Scientist: The target is a macro domain containing protein, with this sequence: MITTLAENEVFIAGTNMNGHHYGGAAAQAHRDFGLVWGIPEGLSGQTYAFPTLEREMTKRGTKALERSRDRLYETARALPEKTFLLTPVGMGIAGYSYDEIAPLFVNLPDNIKKVGWNQYADQSQEIINRKVREIEG

The starting minibinder is: SYEEEFRRLKERYMERYGMEDDEEAERFLRSFLENGLGNQVRAYAGIKDKARAVRMALEIFLSLIEEGNDEDLYFLFPNE

This is the structural model for those sequences.
């Protein structure tokens, strides 16, 4: 889990198109790293908002995600001195699996680094299976 | 009942995360239970019935929020 940022680091968080950063990485980015409430996409403080949910809180379509991916890549290429920390966007409330979202990020610019992707898959499965056992007995 | 527990979840969630808009919280949480955590429950725990998986998702999320288990909540809810 990312808790601090170096001066040149930009925290990429999944967002909704309302820019209402209630939970997860978006809430952390809003609380700690300068993501502005009401901004659903783009640079904000030491963050980059990557929208994965429509205003209605439904999944964004593949073409919309690809357009947002391209804008992220353009931003990162324009700022080669920054390191963009790509969290596992879309793999929370939006409900994308790893296999669904990971192919979106082909040809990743050298200054975008994936953070937490392997840990997310393992930990979410463990937590769910443990809680199901606890609840069902 | 499911709706009674959902109301409790919404109340706890809004308190924990400082959320003020009740209608927005409701849309957010129903979508998360149905399209996020519910789908993960179906995939990881093998609960094929969607309604049952969504009820289990509610129980899991409510349990973790009431426990104050910040680490587990982060990994179930890492992004939007």
């Amino acid at each position: 889990m990312i808790t601090t940022l170096a001066e040149n680091e930009v925290f990429i968080a999944g967002t909704n198109m309302n820019g209402h950063h209630y939970g997860g990485a978006a809430a952390q980015a809003h609380r700690d790293f300068g993501l502005v409430w009401g901004i659903p996409e783009g640079l904000s403080g030491q963050t980059y908002a990557f929208p994965t949910l429509e205003r209605e809180m439904t999944k964004r379509g593949t073409k919309a995600l690809e357009r947002s991916r391209d804008r992220l890549y353009e931003t990162a290429r324009a700022l080669p001195e920054k390191t963009f920390l790509l969290t596992p966007v879309g793999m929370g409330i939006a409900g994308y699996s790893y296999d669904e979202i990971a192919p979106l990020f082909v040809n990743l610019p050298d200054n975008i680094k994936k953070v937490g992707w392997n840990q997310y898959a393992d930990q979410s499965q463990e937590i769910i299976n443990r809680k199901v056992r606890e609840i069902e007995g | 009942s499911y709706e009674e527990e959902f109301r409790r979840l919404k109340e706890r969630y809004m308190e924990r995360y400082g959320m003020e808009d009740d209608e927005e919280a409701e849309r957010f949480l129903r979508s998360f239970l149905e399209n996020g955590l519910g789908n993960q429950v179906r995939a990881y725990a093998g609960i094929k019935d969607k309604a049952r998986a969504v009820r289990m998702a509610l129980e899991i999320f409510l349990s973790l929020i009431e426990e104050g288990n910040d680490e587990d909540l982060y990994f179930l809810f890492p992004n939007e």

All the structures and binding outcomes here are predicted, not measured.

Would Y44K+F75Y+F77M+E80Q be a step backward for this binder?

Colleague: No, a predicted step forward, and it becomes the reference. In the binder's second helix, Lys44 keeps tyrosine's packing and adds hydrogen bonds to target Ser124 and Gln125. In the fourth helix, Tyr75's hydroxyl bonds to the target's Met1 backbone. Met77 and the terminal Gln80 both give up target Ile93. The new bonds may outweigh those losses, but no change can be credited alone.

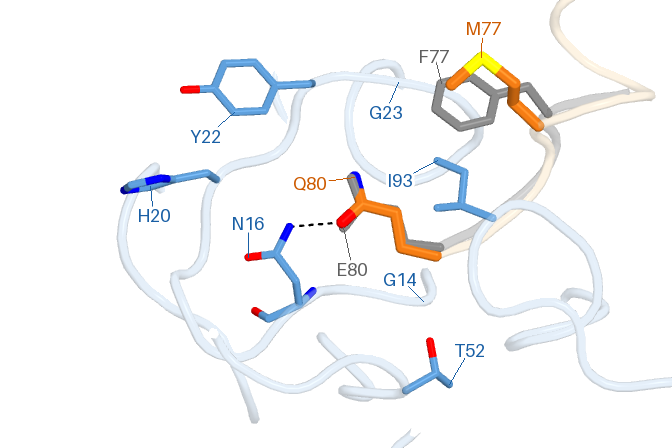
E80Q and F77M near target Asn16, Gly23, Thr52 and Ile93, with old side chains gray, new ones orange and target residues blue. In every panel, a dashed line is a polar contact in that particular model; a bond that most other predictions lack is treated as absent in the text.

Scientist: Would G36A+I60V+Y75V+Q80M help or hurt the interaction?

Colleague: Hurt, by the prediction. Val75 still lies against the target's helix but has no hydroxyl for the Met1 backbone, and Met80 drops glutamine's hydrogen bonds to target Asn16 and Thr52. Losing those polar links may outweigh Val60's added contact with target Ile135. Ala36, like glycine, only grazes the surface.

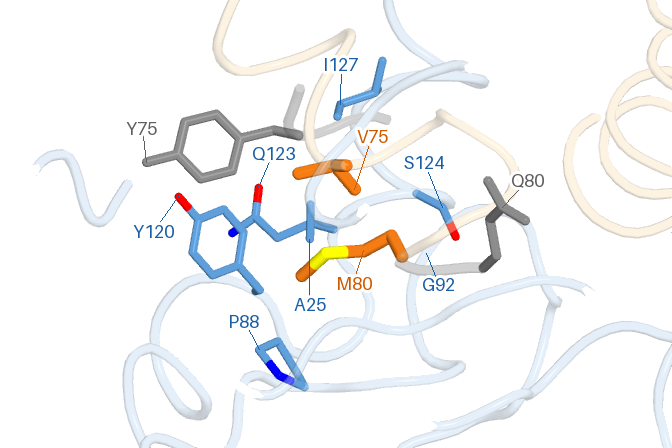
Q80M and Y75V with target Gly92, Tyr120, Gln123 and Ile127.

Scientist: Is the R27L variant's predicted binding stronger or weaker?

Colleague: Stronger, so it is the new reference. Arg27, in the binder's second helix, hardly reached target Met57, whereas leucine rests against both Met57 and Glu56. A compact, nonpolar side chain probably suits that methionine better than a long, charged one.

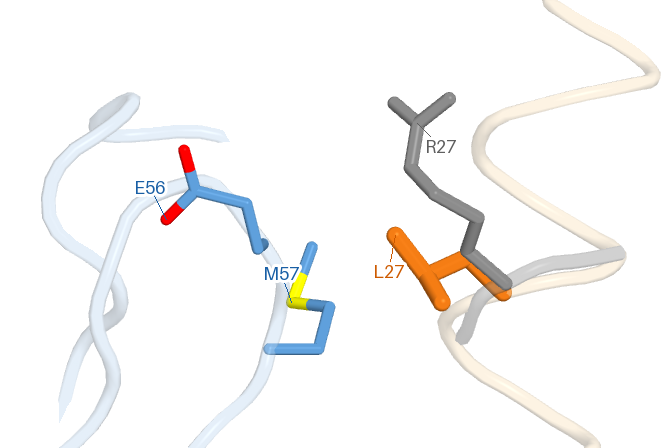
R27L beside target Glu56 and Met57.

Scientist: Would F28N, next door, set the binder back?

Colleague: Yes, predicted binding worsens sharply. The binder's Phe28 spans target Tyr22, Met57 and Ile93, while asparagine reaches only Tyr22. Binder Glu24 lets go of that tyrosine too. A small polar group seems unable to cover this hydrophobic patch.

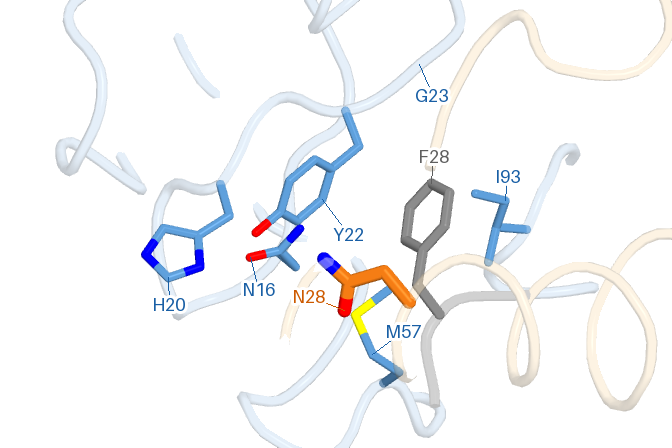
F28N among target Tyr22, Met57 and Ile93.

Scientist: Does Y17V+E24A+V41W+Y75Q help or hurt?

Colleague: It is predicted to hurt badly, and the binder has no reliable placement, so the new contacts are unknown. Alanine cannot make Glu24's hydrogen bonds to target Asn18, His20 and Tyr22, and Gln75 lacks the ring that lay against target Tyr120. Binder positions 17 and 41 had only marginal contact. The cause remains unclear.

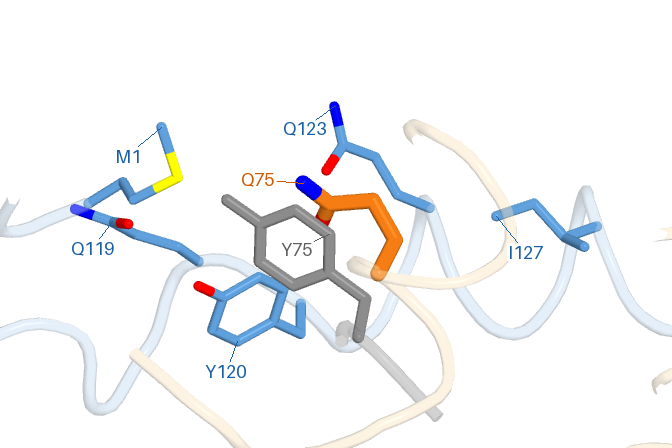
Y75Q with target Met1, Gln119, Tyr120 and Gln123.

Scientist: Stronger or weaker for Y13H+F28M+Y74N+Y75H?

Colleague: Much weaker, as modelled. In the binder's first helix, His13 loses tyrosine's hydrogen bond to the target's Tyr22 backbone. Met28 misses target Ile93, Asn74 only brushes target Met1, and His75 bonds to neither Met1 nor Gln119. With several large aromatics replaced together, the damage may be shared.

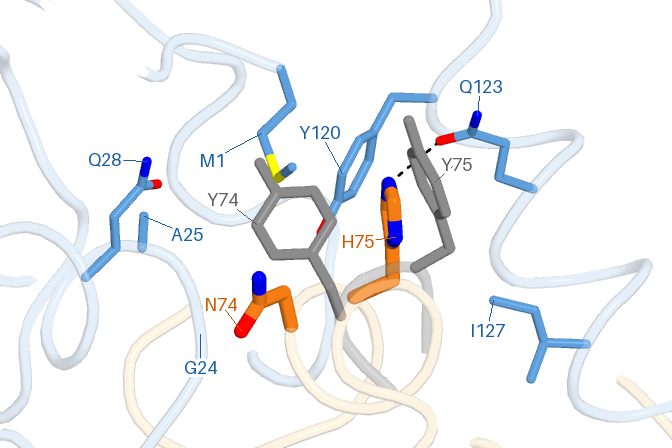
Y75H and Y74N near target Met1, Gln123 and Ile127.

Scientist: Would E24Q+F32Y+M56T+L76F be a step backward?

Colleague: Yes, a large one in the prediction. Gln24 still bonds to target His20 and Tyr22, and Tyr32 still meets target Ile93. But in the binder's third helix, short Thr56 gives up most of methionine's contact with target Val132, Ile135 and Glu136. Phe76 loses target Ser124, and binder Phe28 leaves Ile93. Poorer packing is a plausible cause.

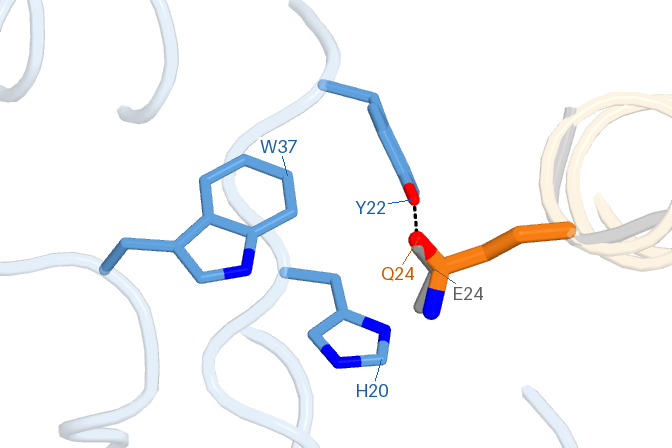
E24Q near target His20 and Tyr22, with the old binder overlaid on the new pose.

Scientist: Would Q40E+L64V+Y74F+Q80R help or hurt the interaction?

Colleague: The prediction says hurt, and heavily. Glu40 loses glutamine's hydrogen bond to target Tyr120, and Arg80 loses the bonds to target Tyr22, Gly23 and Thr52. Val64 and Phe74 keep their partners, target Lys131 and Met1. That suggests the new charges fit poorly, though neither is tried alone.

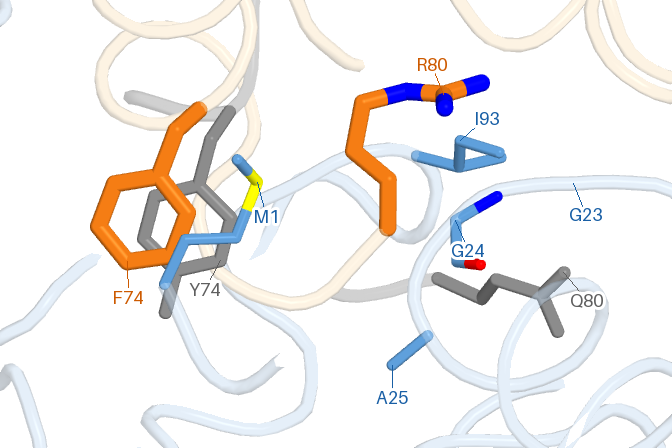
Q80R and Y74F near target Met1, Gly24 and Ile93, with the old binder overlaid on the new pose.

Scientist: Pick the word for Y13F+N35Q+E59A+Y74P: stronger or weaker?

Colleague: Weaker, computationally. Without a hydroxyl, Phe13 loses its hold on the target's Tyr22 backbone. Gln35 stays peripheral, while Ala59 and Pro74 still touch target Ile135 and Met1. The lost bond may matter, and proline could strain the binder's fourth helix.

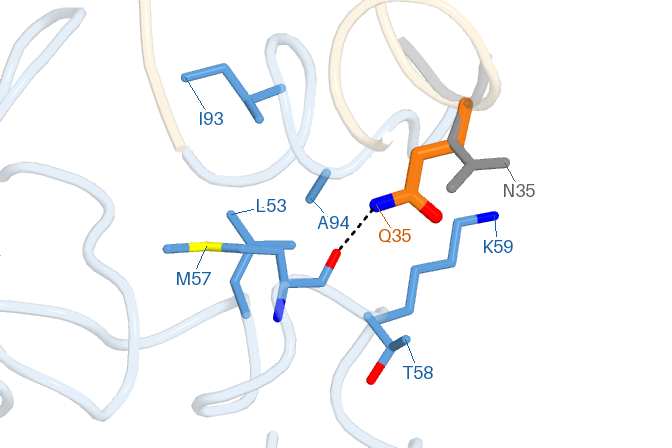
N35Q near target Lys59, Ile93 and Ala94.

Scientist: Is F28R+S31T+E59K+P78Q a step back?

Colleague: Yes, binding is expected to worsen. Arg28 bonds to the target's His20 backbone but abandons Ile93, and binder Tyr13 and Glu24 lose their bonds to target Tyr22. Thr31 gains a hold on target Met57, Lys59 keeps Ile135, and Gln78 trades Met91 for Pro88. Losing Phe28 is a likely contributor.

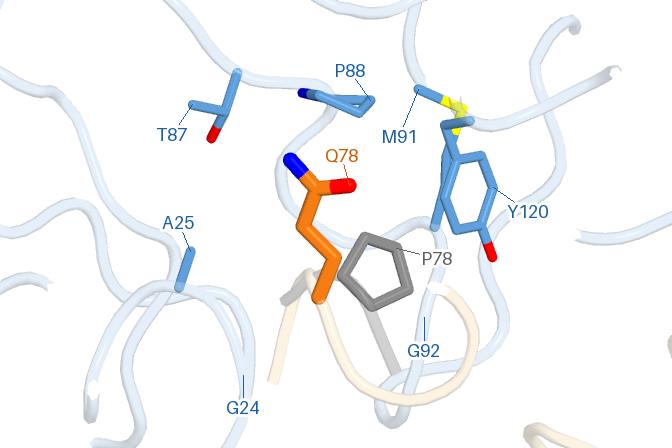
P78Q among target Ala25, Pro88, Met91 and Tyr120.

Scientist: Would S63Q help or hurt?

Colleague: Neither, really, in the prediction, so the reference stands. In the binder's third helix, glutamine keeps serine's hydrogen bond to target Lys131 and adds packing against Lys131 and Ile135. That extra contact brings no evident benefit, perhaps because it offsets only the cost of restraining a longer side chain.

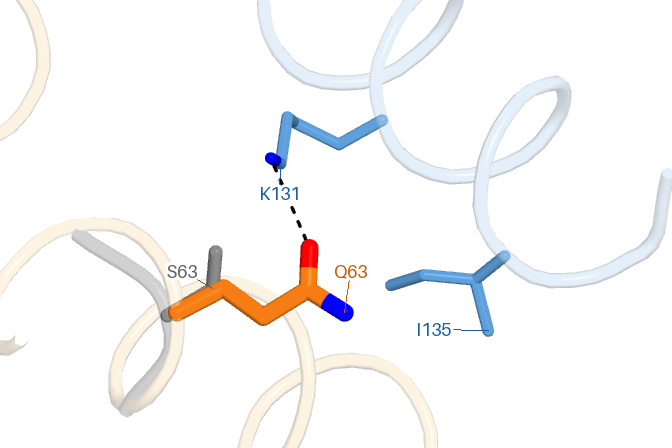
S63Q beside target Lys131 and Ile135.

Scientist: Does M19I+S31T+P78A+N79G come out stronger or weaker?

Colleague: Stronger, as predicted, and it takes over as the reference. Ile19, in a binder loop, keeps target Tyr22, and Thr31's added methyl may help it settle against target Met57. In the tail, Ala78 retains only target Tyr120, while Gly79 exchanges asparagine's hydrogen-bond network for a backbone bond to target Gly90. Elsewhere, binder Phe28 gains target Gly23 and Asn39 bonds to target Gly95. A more flexible tail may seat better, but the contacts alone don't explain the gain.

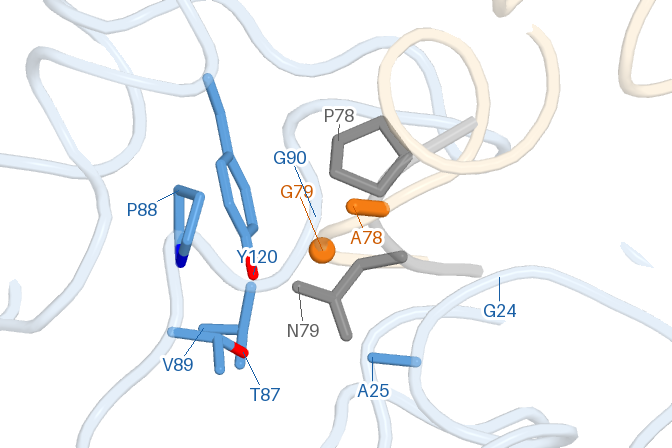
N79G and P78A near target Ala25, Thr87, Gly90 and Tyr120.

Scientist: Would F32I+A45L+M56A+E67S be a step backward?

Colleague: Yes, a big predicted drop. Ile32 keeps target Ile93, and Leu45 gains packing with target Ile128 and Val132. But Ala56 and Ser67 fall out of contact, removing methionine's packing and the salt bridge to target Lys131. Binder Arg52's salt bridge to target Glu136 also goes. The third helix appears to lose much of its grip.

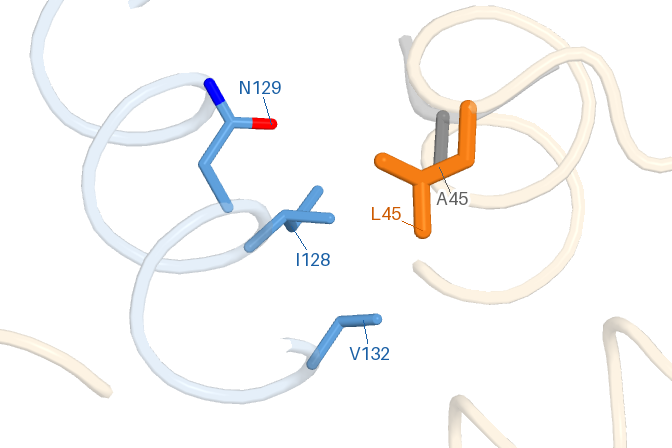
A45L beside target Ile128, Asn129 and Val132.

Scientist: Does L27I+F32M+E59Q+Y74K help or hurt?

Colleague: It hurts greatly, according to the modelling. In this reference, binder Tyr74 lies against target Met1, Gly24, Gln28 and Tyr120, hydrogen-bonding to the last two, and lysine keeps only Met1. Ile27, branched closer to the backbone than leucine, scarcely reaches target Met57. Met32 and Gln59 keep their partners, so positions 27 and 74 are the likelier causes.

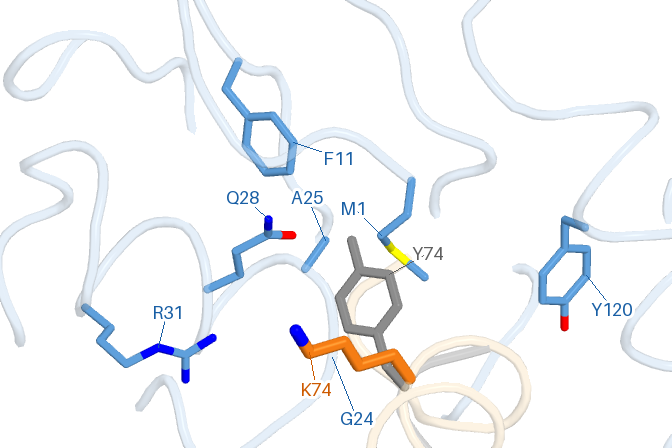
Y74K among target Met1, Gly24, Gln28 and Tyr120.

Scientist: Stronger or weaker with F28H?

Colleague: Far weaker in the prediction. Histidine keeps target Tyr22 and Met57 but loses Gly23 and Ile93, and binder Tyr13 loses its bond to Tyr22. A ring alone seems insufficient, since this one is smaller and more polar than phenylalanine's.

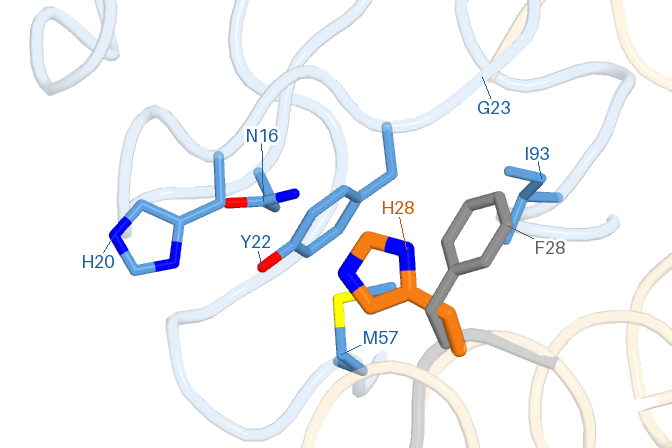
F28H among target Tyr22, Gly23, Met57 and Ile93.

Scientist: Would E24I+F28I+N35T+Y75F move the binder backward?

Colleague: Yes, predicted binding falls a long way. Ile24 touches target His20 and Tyr22 but cannot hydrogen-bond to them, and Phe75 likewise loses the bonds to target Met1 and Gln119. Ile28 is hydrophobic yet misses target Ile93, which suggests shape matters too. Thr35 remains at the fringe.

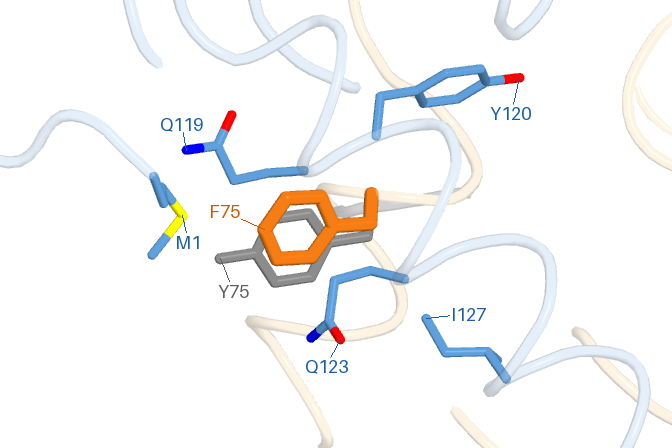
Y75F near target Met1, Gln119, Tyr120 and Gln123.

Scientist: Would L64P help or hurt the interaction?

Colleague: Hurt, the prediction says. Leu64, in the binder's third helix, leans against target Lys131, and proline loses that contact. Proline also lacks the backbone NH that a helix uses for hydrogen bonding, so local distortion may contribute.

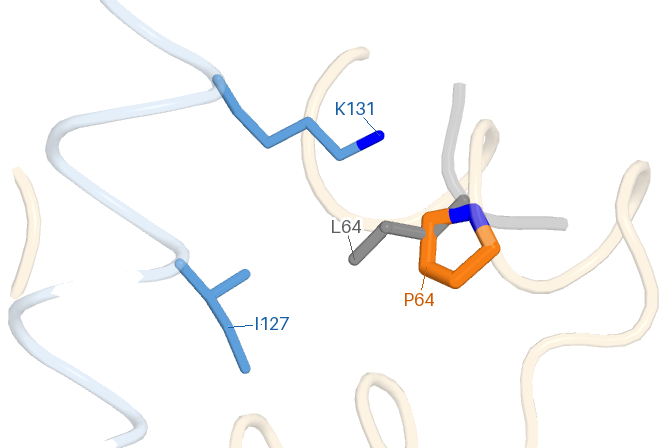
L64P near target Ile127 and Lys131.

Scientist: Which word fits T31W+G36N+N39Q+K44S, stronger or weaker?

Colleague: Weaker, by a wide predicted margin. Trp31 and Asn36 both gain contact with target Ile93, but Gln39 loses the bond to target Gly95. Ser44 swaps lysine's hold on target Ser124, Gln125 and Ile128 for a bond to Asn129. Binder Leu27 also leaves target Met57. The added bulk may unsettle the second helix while serine loosens its attachment.

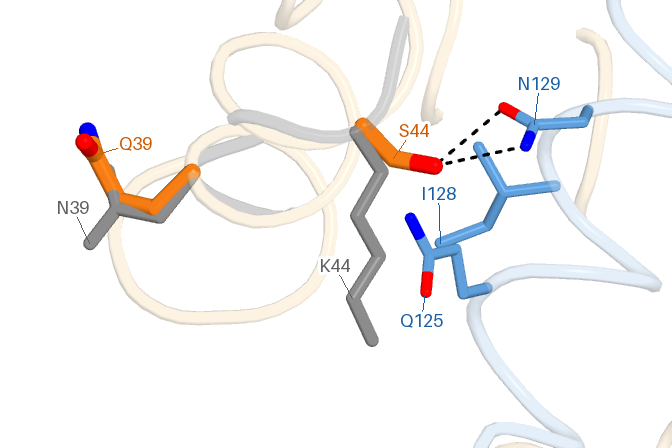
K44S and N39Q near target Gln125, Ile128 and Asn129, with the old binder overlaid on the new pose.

Scientist: Is V41T+A45K+I60Q+L76R a step backward?

Colleague: Yes, a major one as computed, and the binder shifts position. Arg76 gives up leucine's packing with target Ser124, Ile127 and Ile128, and Gln60 loses target Lys131. Thr41 and Lys45 make little or no contact, and binder Leu37 leaves Ile128. Polar and charged groups probably fit poorly against this nonpolar helix face.

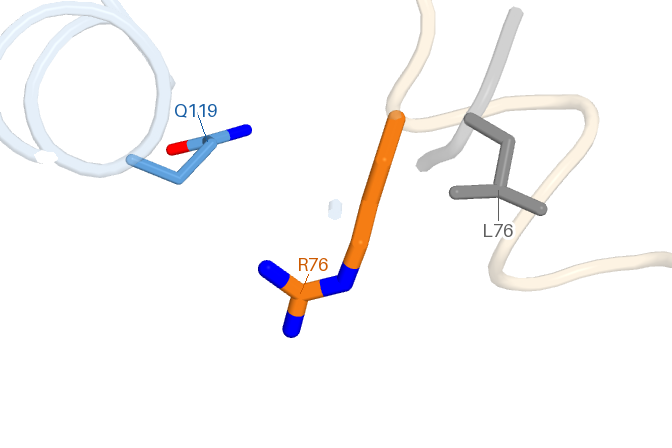
L76R near target Gln119, with the old binder overlaid on the new pose.

Scientist: Which design is best overall?

Colleague: The one combining Y44K+F75Y+F77M+E80Q, R27L and M19I+S31T+P78A+N79G. It is predicted to bind far better than the start, with a confidently modelled interface. Its sequence is: SYEEEFRRLKERYMERYGIEDDEEAELFLRTFLENGLGNQVRAKAGIKDKARAVRMALEIFLSLIEEGNDEDLYYLMAGQ

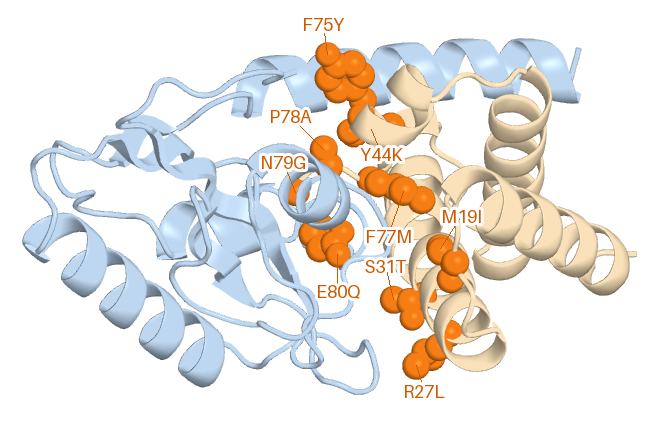
The final complex, with the target pale blue, the binder pale orange and side chains that differ from the start as orange spheres.

Scientist: So what does this target want from a binder?

Colleague: The predictions favor hydrophobic cover over target Tyr22, Met57 and Ile93. The clearest evidence is for binder Phe28, where every replacement loses Ile93, and for Leu27. Binder Tyr13 and Glu24 supply hydrogen bonds around that patch.

Along the target's last helix, they favor nonpolar binder residues at Met56, Ile60, Leu64 and Leu76, with Lys44 hydrogen-bonding and Arg52 and Glu67 forming salt bridges. Near target Met1 and Tyr120, binder Tyr74 and Tyr75 offer both rings and hydroxyls, followed by a tail with small residues at 78 and 79 and glutamine at 80. Most of these preferences come from grouped changes, so they are less certain.

The predictions argue against replacing Phe28, shortening Met56, putting proline in the third helix, removing those tyrosine hydroxyls or placing charge against target Ile127 and Ile128. They also show that added contact, as with Gln63, need not improve a design.